# Fitting a nanobody to a YraN family protein

The starting design is a nanobody that sits against a helix, a loop and a neighboring strand of its target, a YraN family protein from Paenibacillus. All structures and binding outcomes here are computed, with no experiment behind them.

Target sequence: MTKSRKAAGTEGERLAQEHLALYGYEILDVNWRCKAGELDIVAKKDGTLIFVEVRARTASSMHAFGAPQESVDYRKRMKLRRLAEIYLLQTGRSGVPVRFDVIAVTLASIGGASDIRHIQNAL

Starting nanobody: QVQLQESGGGTVQPGGSLKLSCSAAPESFSSIIIVGWFRQAPGQEREFVAGILLSRDRTYYADSVKGRFTISRDNAMNAVYLQMNSVKAEDTAVYYCAAITGRLSTSRGYFYDYWGQGTQVTVSS

The two are predicted to dock like this:
């Protein structure tokens, strides 16, 4: 794991948080961890709890490898659902409506984002 | 550190227009990243209305106001405006401006940090 790859992931998460705040989401937790794994962002809007997975790529990496993945494979979906259940139990929010979203960020070479796609109900 | 001042509230007839203003001192305004407008009717939770990312003039609107309200900025006046057109009875509320400054990536429990005192908008026939 290189410093540039970690920096790109961190910048993608920052841009996703900015996007959510702009659209009126309340961010409850970032990088929430338990023994079973990690949730990137937990947010709330209109009484619904939203678990957001962040995917980021640079523009140059998109040329070589394509656009950020906007869908989530089956194994990751099952893991995210389990993590969400643990979160609800630990925070006393059982029964709250939940949603799973993906935010796909394409990073500009000079900083910031050249594209942000927010896919609601992505699981 | 940031003090937000709303103005422009009042009574308006259904179908009418009203323009709200949110301002701050110049030095405080330069530190703001996002301005949001929220509203709260009696007995209801505060709800998001519109937001603007000041660095890129990117805007977002709640579905209930899209096409009727416009958020904009005026750097010379250190202000953000909410133009309310085609108002409806359900738009009656206290309107608040709110701001996010500094870094957005922090620990949990993060939301708009600075809030104005609110301005009343009443839509009545």
């Amino acid at each position: 794991m290189t410093k540039s790859r970690k920096a790109a992931g961190t910048e993608g998460e920052r841009l996703a948080q900015e996007h959510l705040a702009l659209y009126g989401y309340e961010i409850l937790d970032v990088n929430w961890r338990c023994k079973a794994g990690e949730l990137d962002i937990v947010a709330k809007k209109d009484g619904t709890l939203i678990f957001v997975e962040v995917r980021a790529r640079t523009a140059s990496s998109m040329h070589a490898f394509g656009a950020p993945q906007e869908s989530v494979d089956y194994r990751k979906r099952m893991k995210l659902r389990r993590l969400a259940e643990i979160y609800l139990l630990q925070t006393g929010r059982s029964g709250v409506p939940v949603r799973f979203d993906v935010i796909a960020v394409t990073l500009a070479s000079i900083g910031g984002a050249s594209d942000i796609r927010h896919i609601q109900n992505a699981l | 550190q940031v003090q937000l001042q709303e103005s422009g509230g009042g009574t308006v007839q259904p179908g009418g227009s009203l323009k709200l203003s949110c301002s701050a001192a110049p030095e405080s305004f330069s530190s703001i990243i996002i301005v949001g407008w929220f509203r709260q009717a009696p007995g209801q939770e505060r709800e998001f209305v519109a937001g603007i990312l000041l660095s890129r003039d990117r805007t977002y609107y709640a579905d209930s106001v899209k096409g009727r309200f416009t958020i904009s900025r005026d750097n010379a006046m250190n202000a953000v405006y909410l133009q309310m057109n085609s108002v409806k009875a359900e738009d009656t509320a206290v309107y608040y401006c709110a701001a996010i400054t500094g870094r957005l990536s922090t620990s949990r429990g993060y939301f708009y940090d600075y809030w104005g005192q609110g301005t009343q908008v009443t839509v009545s026939s």

Numbering runs sequentially along each chain and follows no antibody scheme. Binder I34 in CDR1 and L53, R58 and Y60 in CDR2 gather around target L22. Framework F48 rests against target Y23 and G24, while Y112 in CDR3 hydrogen-bonds to the backbone of target A21. Each variant is built on, and compared with, the best design so far, called the incumbent. Every swap is in the binder.

## The target's helix and adjoining strand

The binder is changed by I33Y+Y60R+S105G+F111Y, and what follows for predicted binding is enhancement. Where isoleucine only grazed target E18, Y33 lies against it and forms a hydrogen bond. R60 keeps the old contacts with target L22 and Y23 and adds a hydrogen bond to the latter. Two previously idle positions join in: G105 bonds through its backbone to target Q17, and Y111 meets target Y25 and E26. No single swap can take the credit, and all four pass into the new incumbent.

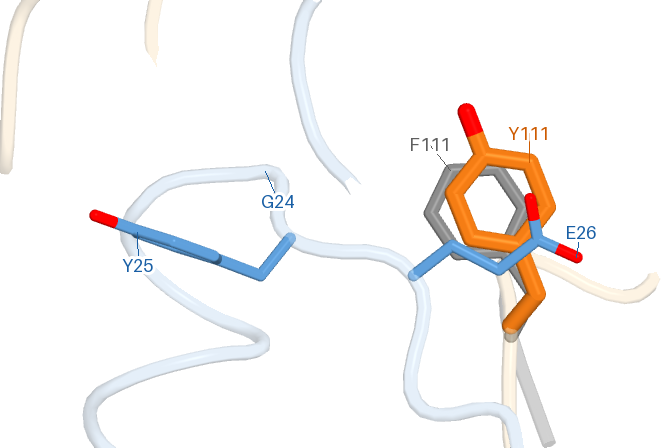
F111Y beside target G24, Y25 and E26, with the old side chain gray, the new one orange and target residues blue. Each close-up shows one of several predicted models, with close polar atoms joined by dashes; a bond that most other predictions lack is treated as absent in the text.

Predicted engagement by the I34W+Y111N variant wanes sharply. I34 had touched target A21 and L22, and Y111 target Y25 and E26, but the variant cannot be placed reliably. Tryptophan may crowd the helix, or asparagine may cover too little of the strand.

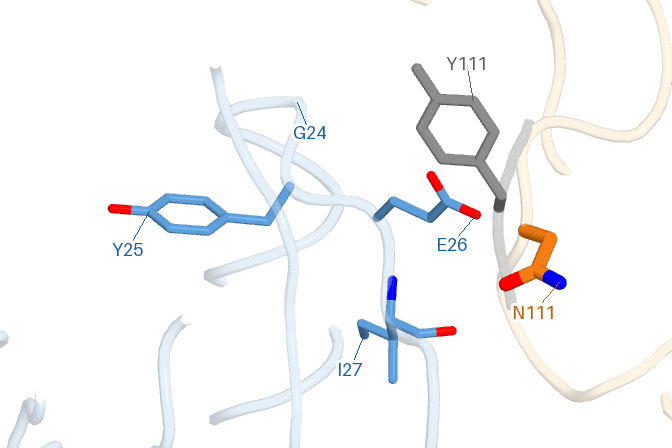
Y111N, laid onto the earlier design's pose, near target G24 through I27.

Honestly, Y33F+R60K looks like a step backward in the model. F33 lacks the hydroxyl that bonded to target E18 and now only brushes that residue. K60 stays against target L22 and Y23 but loses arginine's hydrogen bond. Even conservative swaps can remove polar contacts, and either loss could matter here.

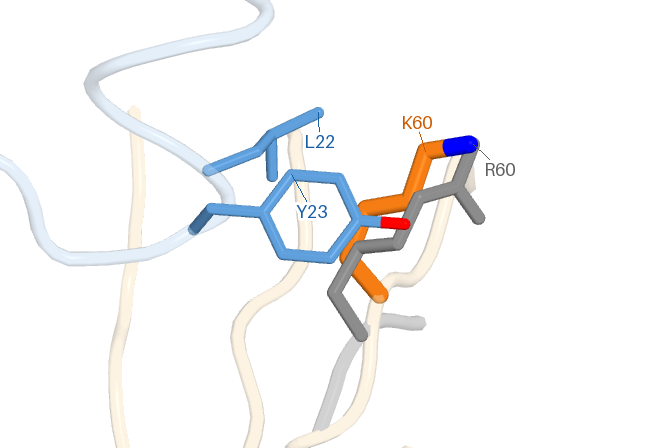
R60K beside target L22 and Y23.

The predicted affinity class for I100N is severely compromised. I100 makes only slight contact with target A21, yet asparagine leaves the binding geometry uncertain. So small a contact hardly explains the loss; perhaps the hydrophobic side chain supports the shape of CDR3.

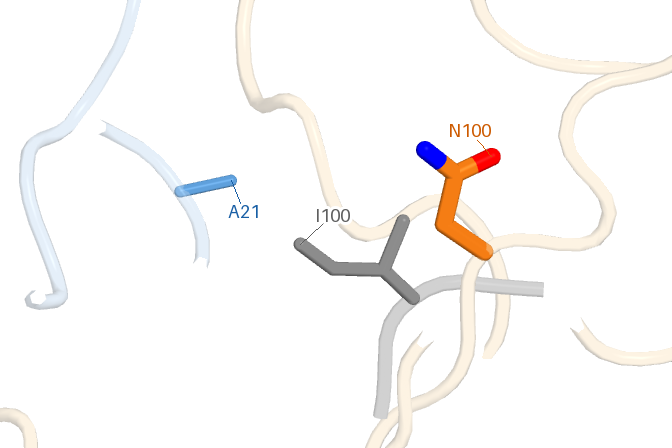
I100N beside target A21.

In the T106F+Y111R variant, the modelled interaction is roughly preserved. R111 trades the ring's packing against target Y25 and E26 for a salt bridge to E26. F106 gives up threonine's faint contacts with target Q17 and V30, and binder G105 loses its bond to Q17. Gains and losses may cancel, and the incumbent stays.

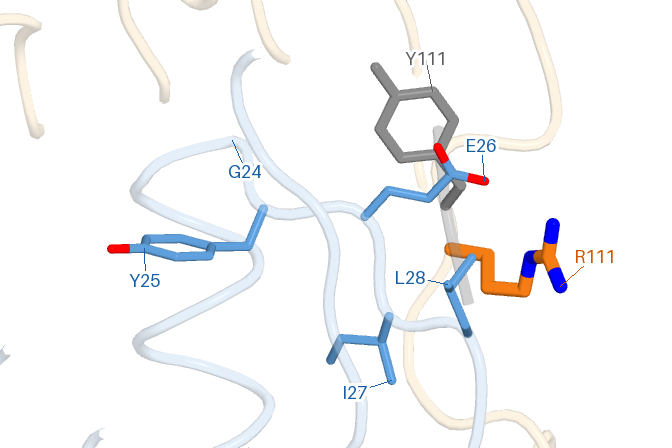
Y111R alongside target G24 through L28.

If the binder takes on Y33K+I34T+R60Y+Y110R, its engagement is expected to be greatly impaired. The first three positions had contacted the target helix between E18 and Y23, while Y110 shared a backbone hydrogen bond with target I27. No dependable arrangement emerges to show which swap does the harm.

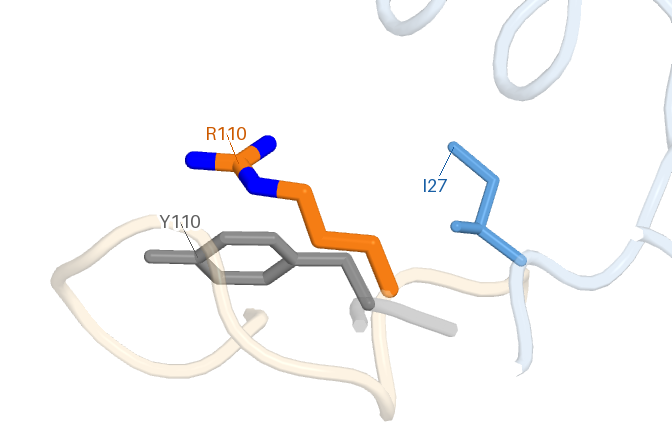
Y110R beside target I27.

Changing the binder by Y110Q brings a predicted enhancement of binding. Glutamine keeps the same backbone-to-backbone hydrogen bond with target I27, a link that needs no aromatic ring. The contacts therefore do not explain the gain. This variant becomes the incumbent.

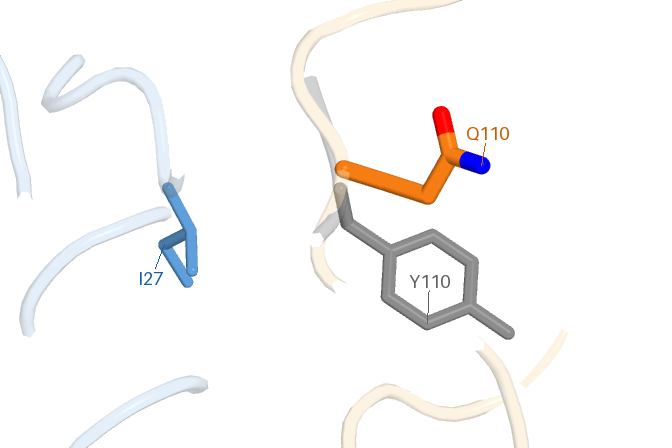
Y110Q beside target I27.

## Along the helix, from target R14 to Y23

Computed engagement by the Y33L variant falls steeply. Leucine cannot offer tyrosine's hydrogen bond to target E18 and finds no lasting contact of its own. Elsewhere, binder L104 loses target Q17 and binder Y111 loses target Y25, although other contacts form. The effect appears to spread beyond the swapped residue.

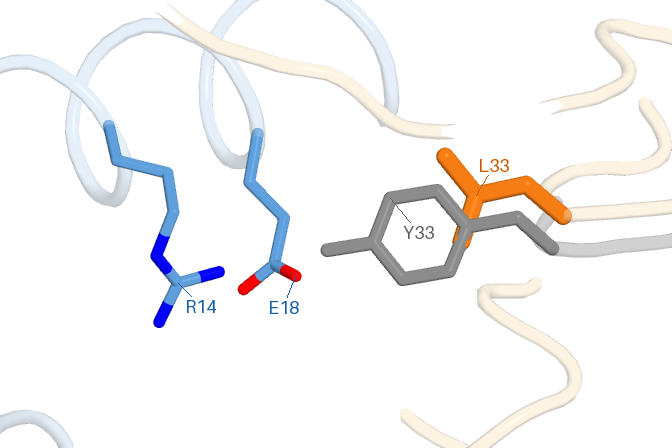
Y33L near target R14 and E18.

Y33K+R60Y+G105Y+Q110R looks like a long step backward in the prediction. The replaced residues made hydrogen bonds to target E18, Y23, Q17 and I27, respectively, and the variant has no trustworthy placement. Lysine might seem a natural partner for target E18, but opposite charges help only when geometry brings them together.

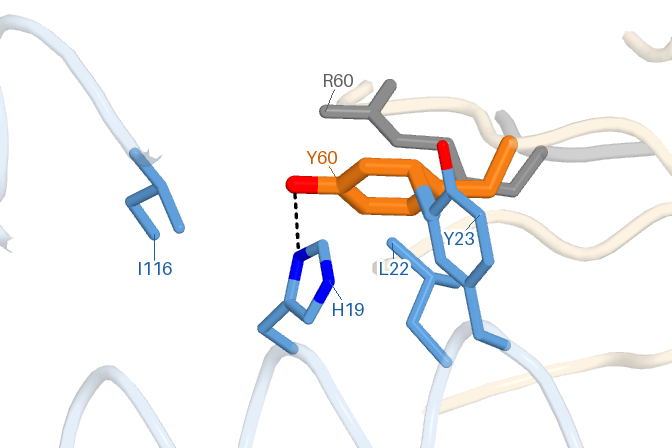
R60Y near target H19, L22, Y23 and I116.

For I52M, predicted affinity is essentially unaltered. Isoleucine and methionine both just skim target L22, suggesting that this position accepts either hydrophobic shape. The swap is not kept.

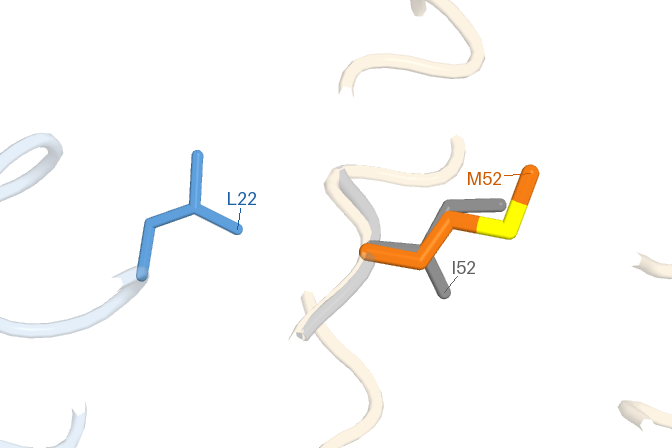
I52M beside target L22.

In the L104P variant, the computed interaction holds about level. Leucine lay against target Q17 and E18, whereas proline meets target R14 and Q17. Binder I34 settles onto target A21 and L22, but binder G105 loses its hydrogen bond and binder R56 nears the similarly charged target R14. The apparent trade leaves the incumbent in place.

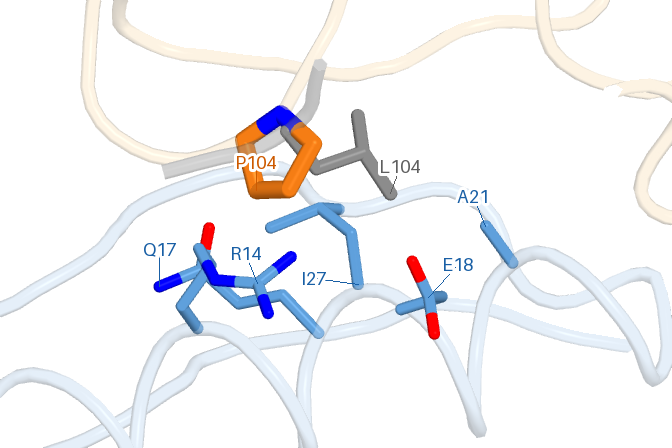
L104P among target R14, Q17, E18, A21 and I27.

With I34T, the binder's engagement is predicted to be badly impaired. In the incumbent, I34 only lightly touches target E18, A21 and L22, yet with threonine the model finds no convincing fit. Both side chains branch near the backbone, so the likely problem is putting a smaller, polar group beside a hydrophobic patch.

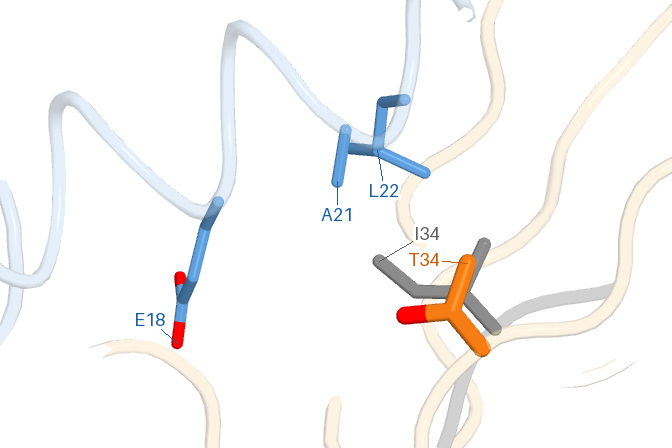
I34T facing target E18, A21 and L22.

## The CDR loops across helix and strand

The binder is changed by Y33K+R103T+G109P+Y111F, and a large predicted impairment follows. K33 loses tyrosine's hold on target E18 and forms no salt bridge. T103 removes a positive charge near target R14, but also the packing there. P109 grazes the strand, and F111 still covers target Y25 and E26 while adding G24. The lost contacts point toward binder positions 33 and 103, though neither is isolated.

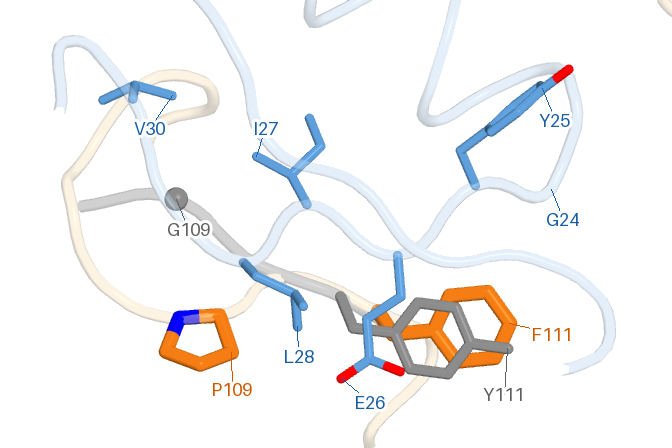
Y111F and G109P alongside target G24 through L28 and V30.

Modelled engagement by I34V+I52L+L53I+I100V wanes dramatically. L53 had rested against target E18 and L22, with the other three lightly touching the same helix. The variant's position is unresolved. Since every replacement is hydrophobic, size and branching probably matter as well as oiliness.

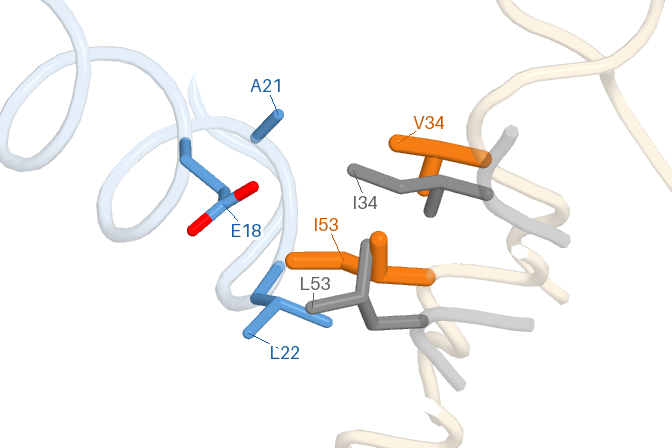
L53I and I34V facing target E18, A21 and L22.

Frankly, R60W+R103Q+G105D+Y111N looks like a major setback in the model. The original residues reached target L22 and Y23, R14, Q17, and Y25 and E26, spanning much of the site. Without a credible structure for the complex, any benefit from easing repulsion at target R14 cannot be judged.

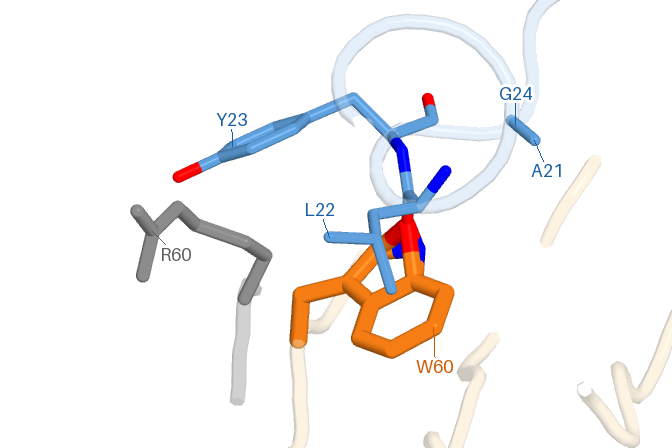
R60W near target A21 through G24.

The predicted affinity class for L104P+T106V is improved. P104 again shifts from target Q17 and E18 to R14 and Q17, and binder I34 closes onto target A21 and L22. Binder R56 replaces R103 as the like charge near target R14, while binder Y33 loses its contacts with target E18. Because L104P alone is neutral, T106V appears to make the difference in this pairing. Neither threonine nor valine steadily touches the target, so the effect may work through loop shape. Both swaps enter the incumbent.

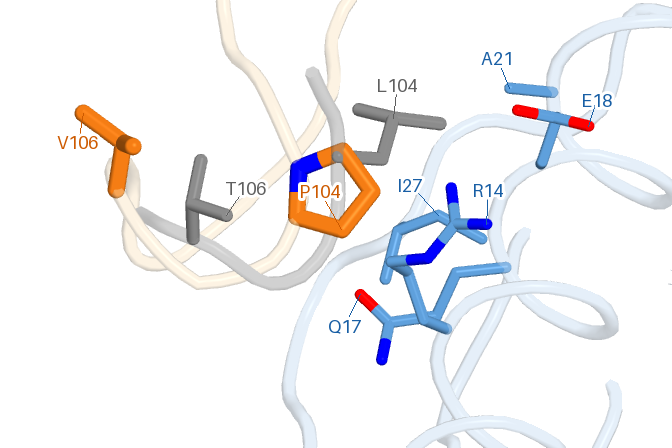
L104P and T106V with target R14, Q17, E18, A21 and I27.

In the G51Y+R56E+R108Y+Q110H variant, the predicted interaction is greatly weakened. R56 had formed a salt bridge with target E18, and Q110 had hydrogen-bonded to target Q17 and I27. G51 and R108 had brushed target L22 and L28, respectively. The new geometry is uncertain, but glutamate could repel target E18, and tyrosine may not fit where glycine sat.

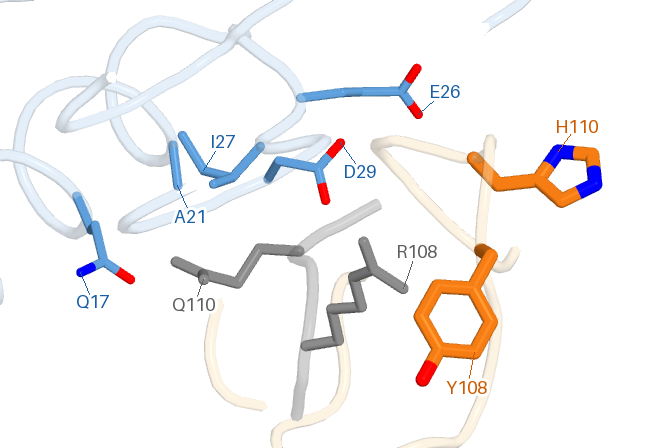
Q110H and R108Y, laid onto the earlier design's pose, near target Q17, A21, E26, I27 and D29.

## The whole interface

The best design overall carries I33Y+Y60R+L104P+S105G+T106V+Y110Q+F111Y. It is predicted to bind far better than the start, with moderate confidence in the modelled interface.

Final sequence: QVQLQESGGGTVQPGGSLKLSCSAAPESFSSIYIVGWFRQAPGQEREFVAGILLSRDRTRYADSVKGRFTISRDNAMNAVYLQMNSVKAEDTAVYYCAAITGRPGVSRGQYYDYWGQGTQVTVSS

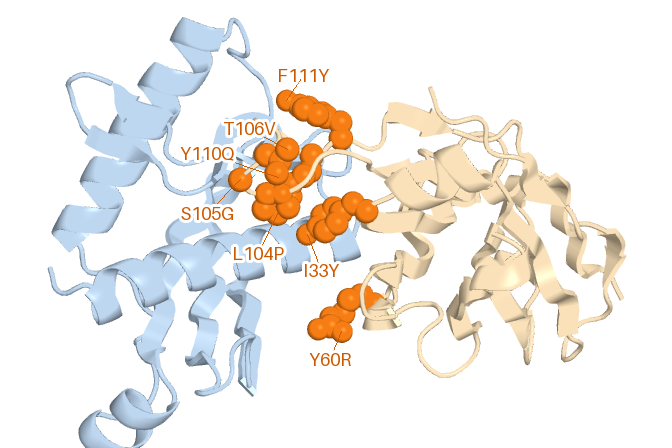
The final complex, with the target pale blue, the binder pale orange and side chains that differ from the start as orange spheres.

The predictions favor a closely fitted hydrophobic surface over target A21 through G24, supplied by binder I34, F38, F48, L53 and I100. Arginines border it: binder R56 and R58 pair with target E18, and binder R60 lies across target L22 and Y23. Tyrosine is the favored residue among those tried at binder position 33, although its bond to target E18 is absent from the final model and cannot be the whole reason.

In CDR3, the predictions favor Q110, which links target Q17 to the backbone of target I27, and tyrosines at 111 and 112 over the target's loop and strand. They also favor P104 against target R14 and Q17 when V106 accompanies it. They argue against polar residues at binder positions 34 and 100, leucine at 33, and reshaping several hydrophobic side chains at once. Lysine at 33 and charge reversal at 56 are suspect too, though each appears only alongside other swaps.